User: The target is an HTH LytTR-type domain-containing protein from Runella: MNLLPTSPGSTVTLLKDTPGTISLLRGSVTIGYDDIVRLEGESNYTRFVLANGRTLLTSRNIGFYESLLPENFLRVHKRCILNRAYVTEKCKGYVRMSDGAEVEVARRKRRIVKTRNA

The starting design is an 89-residue minibinder: HRARRAREAAELEREEAELLRLFNDPELLKDPEIRSIRERFESLEREYRARARPGESFGDFFLRQFPAKGALAEIVGDFRDALARLAAQ

Co-folded model of the target and the binder:
């Protein structure tokens, strides 16, 4: 069975050299952390909600990204990682984002949102 | 150009058929990473069936839908990496 693909490693190496960004879709898209409002999980997919109002869908589950994002990205429930920089209002049980969205915060995650006010 | 887009769509359909054939290989499916990649591909196929326009091929759907386009390319690349890893064992 001759199903060997071409070497994939070159693209990954280039992605390591771009600070302040995350590389998505195997390097075909690079976005800055500051451009991300939140991530939303959909089944096996993740939707990146961007500050310019656009979205980007990847084929990775949301948990894959949790360790790739800086500390201002908070996992507030199983289907959402939000960027604290885009929270406009903190309420009991949810936060309001700059795009008007209301994002539920799981009970065990409420301290993380409140404590990170600084 | 329409002729170039039609050729690209046909190439994507051929790639889809190849992936479907390979995902039926019981030896490859022993690998948990391959199984995970298969699940991701099947999710994309369900989206195609749910959202395609009447008469729209998989290739045309993929080229039109920006989120689906990137997701398929990601699945294909990850699958090729997994195959390379298995061949190196």
């Amino acid at each position: 069975m001759n199903l060997l693909p071409t070497s994939p490693g070159s693209t990954v190496t280039l992605l390591k050299d771009t600070p302040g960004t995350i590389s998505l879709l195997r390097g075909s898209v690079t976005i800055g952390y500051d451009d991300i409002v939140r991530l939303e999980g959909e089944s096996n997919y993740t939707r990146f909600v961007l500050a310019n109002g656009r979205t980007l869908l990847t084929s990775r589950n949301i948990g894959f990204y949790e360790s790739l994002l800086p500390e201002n990205f908070l996992r507030v429930h199983k289907r959402c990682i939000l960027n604290r920089a885009y929270v406009t209002e903190k309420c009991k049980g949810y936060v309001r984002m700059s795009d008007g969205a209301e994002v539920e915060v799981a009970r065990r995650k409420r301290r993380i949102v409140k404590t990170r006010n600084a | 150009h329409r002729a170039r887009r039609a050729r690209e769509a046909a190439e994507l359909e051929r790639e889809e058929a190849e992936l479907l054939r390979l995902f039926n290989d019981p030896e490859l499916l022993k690998d948990p990473e391959i199984r995970s990649i298969r699940e991701r591909f099947e999710s994309l196929e369900r989206e195609y069936r749910a959202r395609a326009r009447p008469g729209e091929s998989f290739g045309d759907f993929f080229l039109r839908q920006f989120p689906a386009k990137g997701a398929l390319a990601e699945i294909v690349g990850d699958f090729r990496d997994a195959l390379a890893r298995l061949a190196a064992q």

Where do they meet?

Expert: Every structure and effect described here is a computed prediction, with no binding measurement behind it. The site comprises target loop residues L25, R26, N44, S59 and R60, plus Y45 on a strand. From binder helix 3, R40 hydrogen-bonds to target S59, S43 to target N44, and the L44 backbone to target Y45. From binder helix 5, A71, E74 and I75 gather around target S59, while D78 and D81 form salt bridges with target R26. D78 also pairs with target R60.

User: What does E74→H do to the binder?

Expert: Predicted affinity falls sharply. E74 lies against target L25 and R26 and hydrogen-bonds to both the backbone and side chain of target S59. Histidine probably cannot reproduce the carboxylate's bonding, and the mutant has no reliable placement. The starting design remains the parent.

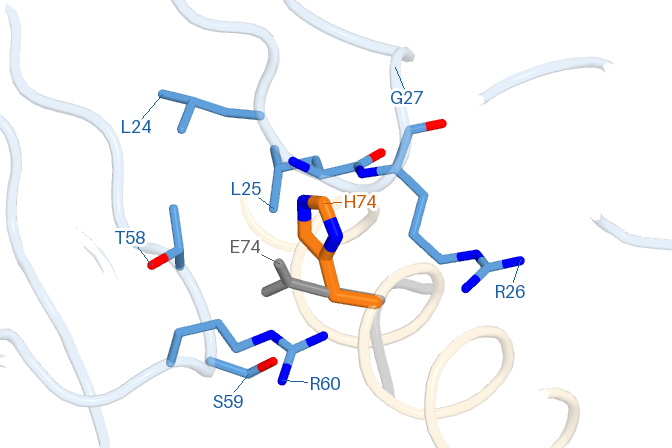
E74→H is overlaid on the parent's pose, with the old side chain gray, the new one orange and target residues, including L25, R26 and S59, blue. The close-ups each come from a single predicted structure, whose polar contacts are dashed; a bond that most other predictions lack is treated as absent in the text.

User: What about E39→S, P67→L and A68→F together?

Expert: The modelled interface improves greatly, and this mutant becomes the parent. On helix 3, E39 only grazes target N44, whereas the shorter serine hydrogen-bonds to it through backbone and side chain. On helix 5, F68 reaches target L57, a hydrophobic contact alanine lacks. Loop residue 67 touches the target only lightly either way. No single edit can take the credit.

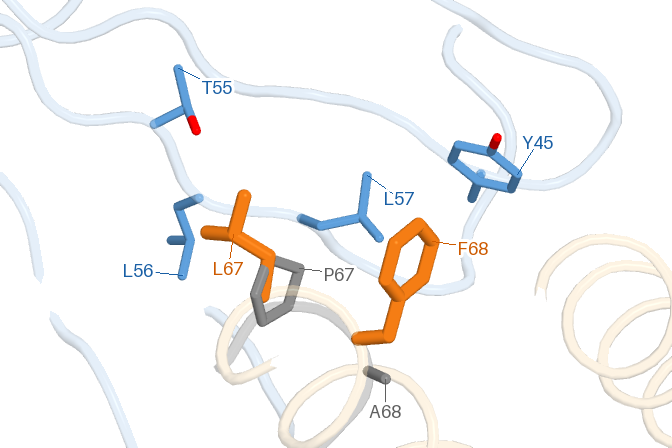
P67→L and A68→F appear beside target Y45, L56 and L57.

User: And R40→W?

Expert: The predicted loss is large. Arginine rests against target R60, despite their like charges, and hydrogen-bonds to target S59. A rigid indole probably cannot follow that slender side chain's path, though no dependable pose emerges to show it.

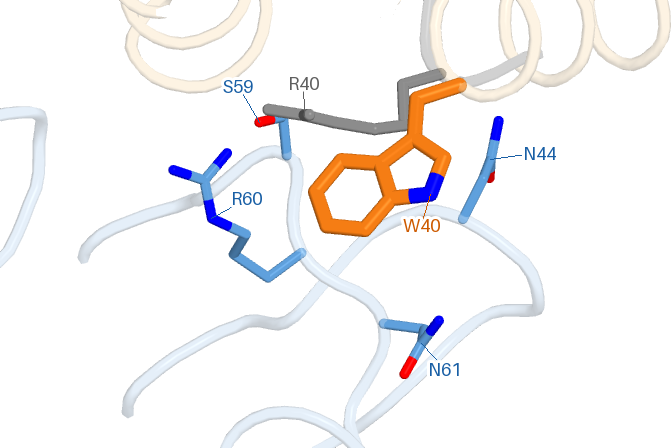
R40→W is shown with target N44, S59 and R60.

User: How do S39→W and D81→N fare?

Expert: Predicted affinity drops steeply, leaving the docking uncertain. Tryptophan replaces the small hydroxyl side chain bonded to target N44, and asparagine removes a charge paired with target R26. Either could be responsible.

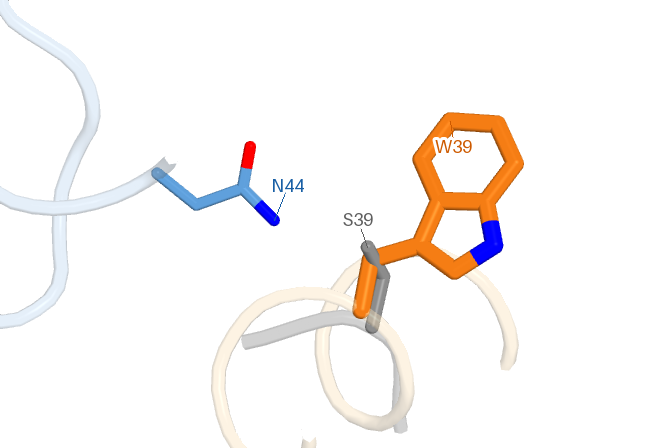
S39→W is drawn next to target N44.

User: What follows from R40→D, L72→M and E74→S?

Expert: The modelled interface deteriorates severely, with no trustworthy pose. L72, on helix 5, has no stable target contact, so the likelier cause is shortening R40 and E74, which both hydrogen-bond to target S59.

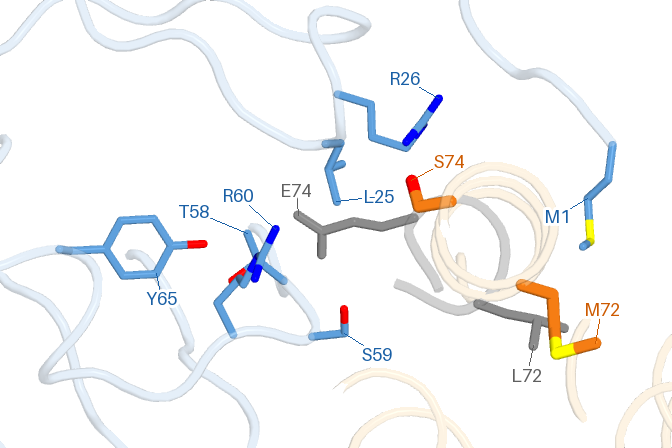
E74→S and L72→M are overlaid on the parent's pose near target L25, R26 and S59.

User: And L67→F with E74→G?

Expert: This brings a large predicted loss, and the binder cannot be placed reliably. Glycine has no side chain to offer target S59 and may loosen helix 5. That seems more important than changing the lightly engaged L67, but the edits are not separated.

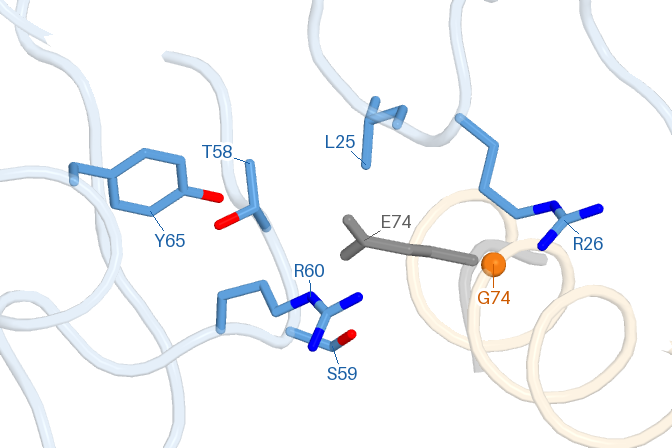
E74→G is superimposed on the parent's pose beside target L25, R26 and S59.

User: What does E47→A do?

Expert: Predicted affinity rises, making this the new parent. E47, on helix 3, hydrogen-bonds to target Y45 but sits near the negative target E42. Alanine gives up the bond while still touching the ring. Binder L44 now also leans on that ring, and binder R51 forms a salt bridge with target E42. Relief of charge repulsion plausibly outweighs the lost bond.

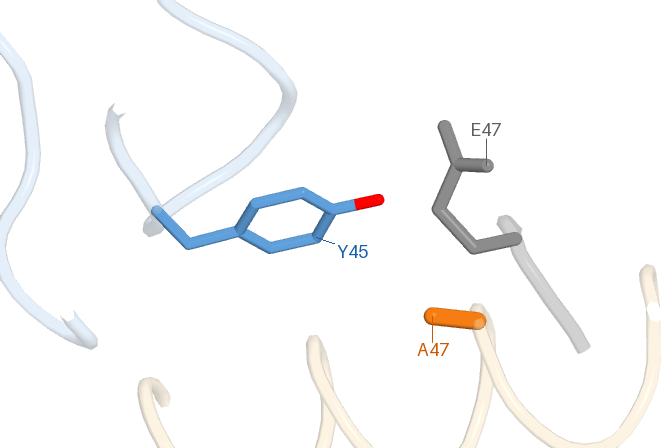
E47→A is shown beside target Y45.

User: How about L67→P with A71→Q?

Expert: Predicted affinity falls a long way. A71 sits against target T58 and S59; glutamine keeps those contacts and adds hydrogen bonds to target L57 and S59, while P67 has no steady partner. However, the binder shifts, losing contacts made by its S43 and the salt bridge from its R51. Those losses may cost more than the new bonds repay.

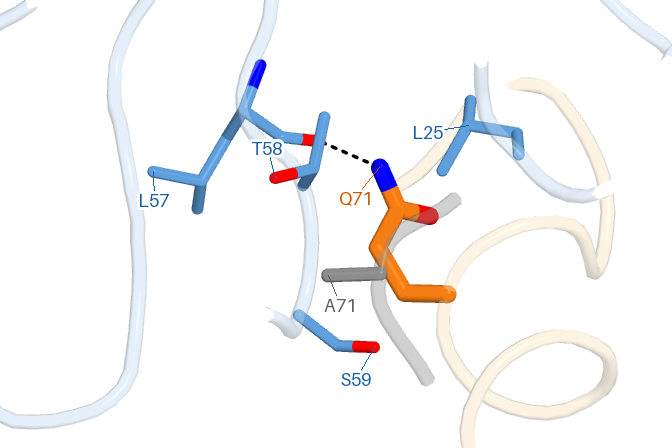
A71→Q appears with target L57, T58 and S59.

User: And A71→Q alone?

Expert: It too gives a large predicted loss, with no settled pose. In this parent, the longer side chain apparently cannot be accommodated where alanine fits against target T58 and S59.

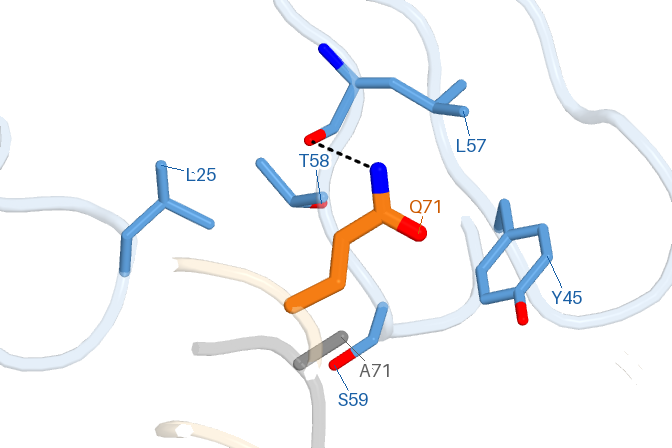
A71→Q is drawn among target Y45, L57, T58 and S59.

User: What happens with F62→L, L67→P and A71→Q?

Expert: The modelled interface deteriorates greatly. Position 62, on helix 4, has no stable target contact before or after. P67 meets target L25 and L56, and Q71 bonds to target L57 and S59. But the pose moves and binder S43 loses its hydrogen bonds to target S43 and N44, suggesting a cost to helix 3.

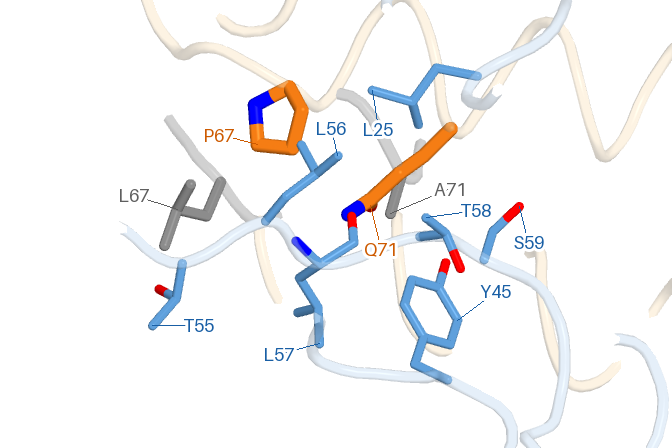
A71→Q and L67→P are shown with target L25, L56, L57 and S59.

User: What does R40→Q change?

Expert: Predicted affinity falls, though less than with tryptophan. Glutamine merely brushes target N44, S59 and R60, without arginine's hydrogen bonds. Binder E74 gains a salt bridge to target R60, but arginine's reach and bonding seem to be worth more.

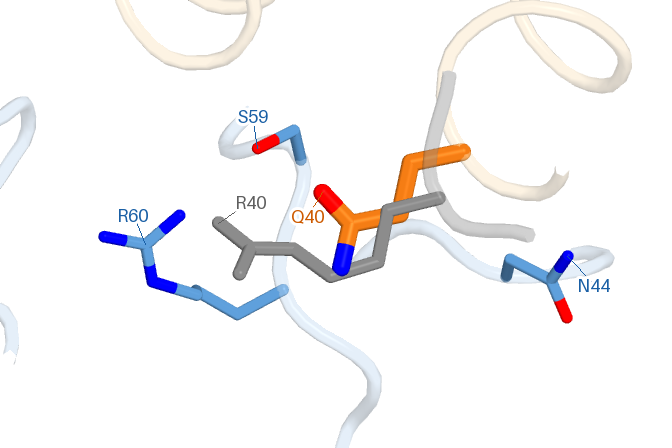
R40→Q appears alongside target N44, S59 and R60.

User: And E15→Q with A71→Q?

Expert: The predicted loss is large. On helix 1, E15→Q gives up only a faint contact with target L3. Q71 again bonds to target L57 and S59 in a shifted pose, and binder S43 and L44 lose their packing against target N44 and Y45, respectively. Given its effect alone, A71→Q is the likelier cause.

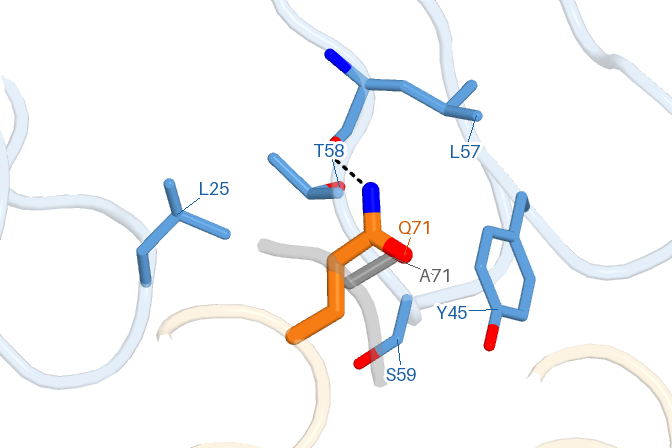
A71→Q is pictured near target Y45, L57 and S59.

User: What about D60→E?

Expert: Predicted affinity is essentially unchanged, and the parent is kept. Neither acid at this helix 4 position makes lasting contact with the target, so an extra methylene probably matters little.

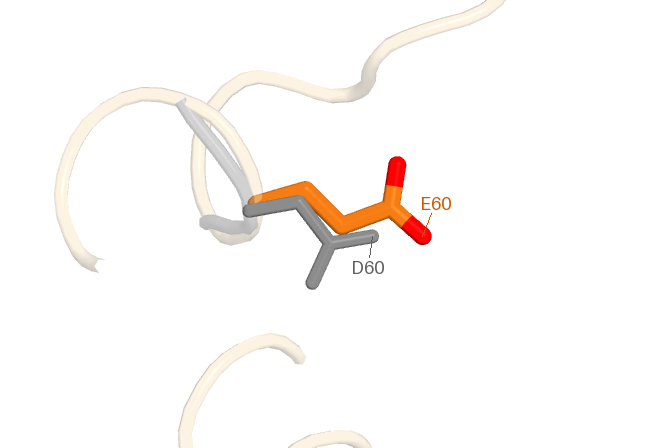
D60→E is shown with the old binder laid onto the new pose and no target residue near enough to draw.

User: And D60→E combined with A71→Q?

Expert: Predicted affinity falls heavily, and no credible pose forms. This matches A71→Q alone: the helix 4 edit apparently does nothing to help glutamine fit beside target S59.

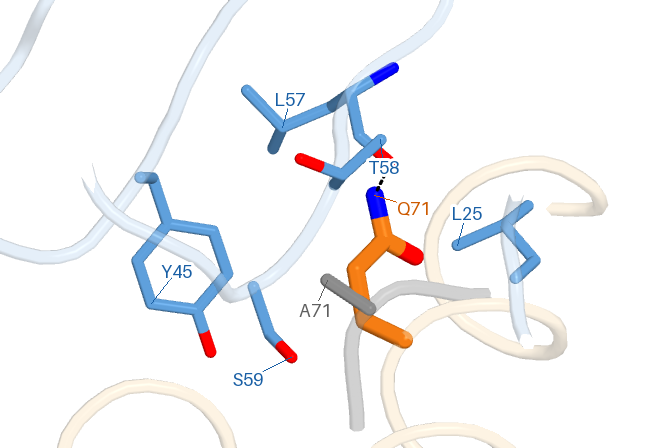
A71→Q is displayed with target L57, T58 and S59.

User: How does the binder take S43→P?

Expert: The modelled interface holds about level, and the edit is not carried forward. Proline loses serine's hydrogen bonds to target S43 and N44 and only skims target Y45. As the pose shifts, the binder's R40 backbone bonds to target Y45 and its E74 pairs with target R60, perhaps compensating.

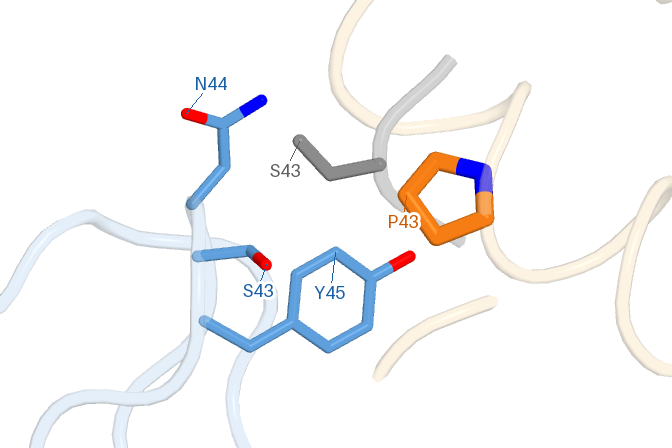
Binder S43→P is drawn with target S43, N44 and Y45.

User: What about reverting with L67→P and F68→A?

Expert: There is a predicted gain, and this mutant becomes the parent. A68 gives up phenylalanine's contacts with target Y45 and L57, but the binder resettles with P67 against target L25 and L56, a closer hydrophobic fit than leucine makes. Proline also reaches those residues in a mutant that fares poorly, so that contact alone does not explain the gain.

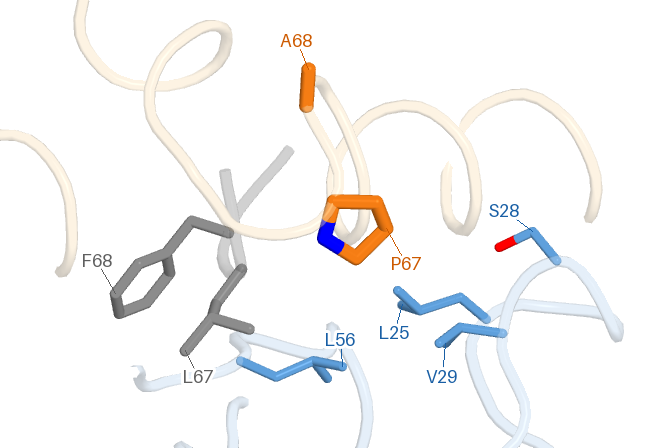
L67→P and F68→A appear near target L25, V29 and L56, with the old binder laid onto the new pose.

User: What do S43→L, A47→T and E74→H do?

Expert: The modelled interface deteriorates sharply, leaving no reliable pose. Leucine lacks the hydroxyl that bonds to the target N44 backbone, threonine adds branching beside target Y45, and histidine replaces the carboxylate at target S59. E74→H is damaging alone in the starting design and may suffice here.

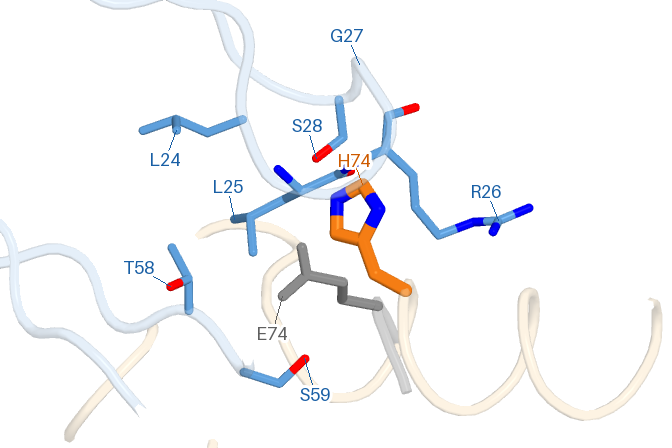
E74→H is overlaid on the parent's pose among target L25, R26 and S59.

User: And A47→W, A71→N and I75→Q?

Expert: Predicted affinity falls steeply, and the placement is uncertain. A47 rests on target Y45, A71 on target L57, T58 and S59, and I75 on target S59. Added bulk or polarity could spoil any of these nonpolar fits.

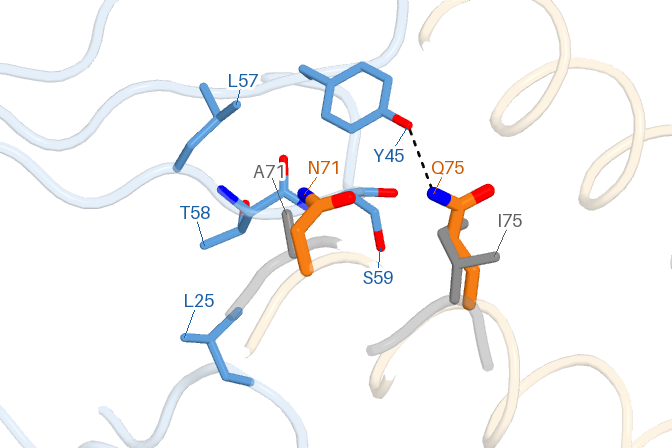
A71→N and I75→Q are shown with target L57, T58 and S59.

User: What about F62→L with A71→Q?

Expert: Predicted affinity rises, and both edits are kept. L62 drops a faint contact with target L57. Where alanine offers only packing, Q71 hydrogen-bonds to the target L57 backbone, bonds through its own backbone to target S59, and lies against target Y45. The pose shifts, bringing binder R40 and S43 onto that tyrosine too. The two edits are not separated on this parent.

The earlier F62→L, L67→P, A71→Q mutant differs from this one only in having F68, yet suffers a large predicted loss. Q71 makes similar contacts in both, so the smaller A68 may let the rest of the binder settle around it.

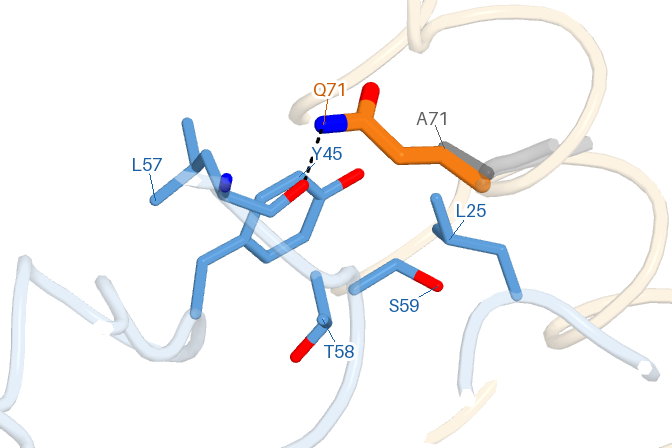
A71→Q is shown near target Y45, L57 and S59, with the old binder laid onto the new pose.

User: Which design comes out best overall?

Expert: That last mutant, a large predicted gain over the start, carrying E39→S, E47→A, F62→L and A71→Q: HRARRAREAAELEREEAELLRLFNDPELLKDPEIRSIRSRFESLERAYRARARPGESFGDFLLRQFPAKGQLAEIVGDFRDALARLAAQ

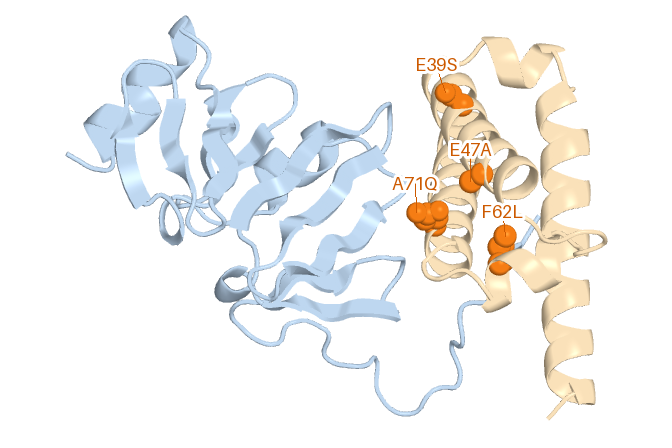
The final complex has the target in pale blue and the binder in pale orange, with side chains that differ from the start as orange spheres.

User: What does this target want from a binder?

Expert: The predictions favor hydrogen bonds centred on target S59, supplied by a long arginine at binder position 40 and a glutamate at 74, with binder I75 packed alongside. Every mutant replacing R40 or E74 loses predicted affinity. Acids at binder 78 and 81 complement target R26, with 78 also serving target R60.

Around that core, they favor serine at binder 39 facing target N44, and a small, uncharged residue at 47 against target Y45. Binder F66 and P67 cover the hydrophobic target residues L25, V29 and L56. Glutamine at binder 71 can bond to the target L57 backbone, but is favored only in the design with L62, P67 and A68.

The predictions argue against an acid near target E42, tryptophan at binder 40, and pairing Q71 with F68 in the binder. Bulky residues at binder 39 and 47 also look unfavorable, though they appear only alongside other edits.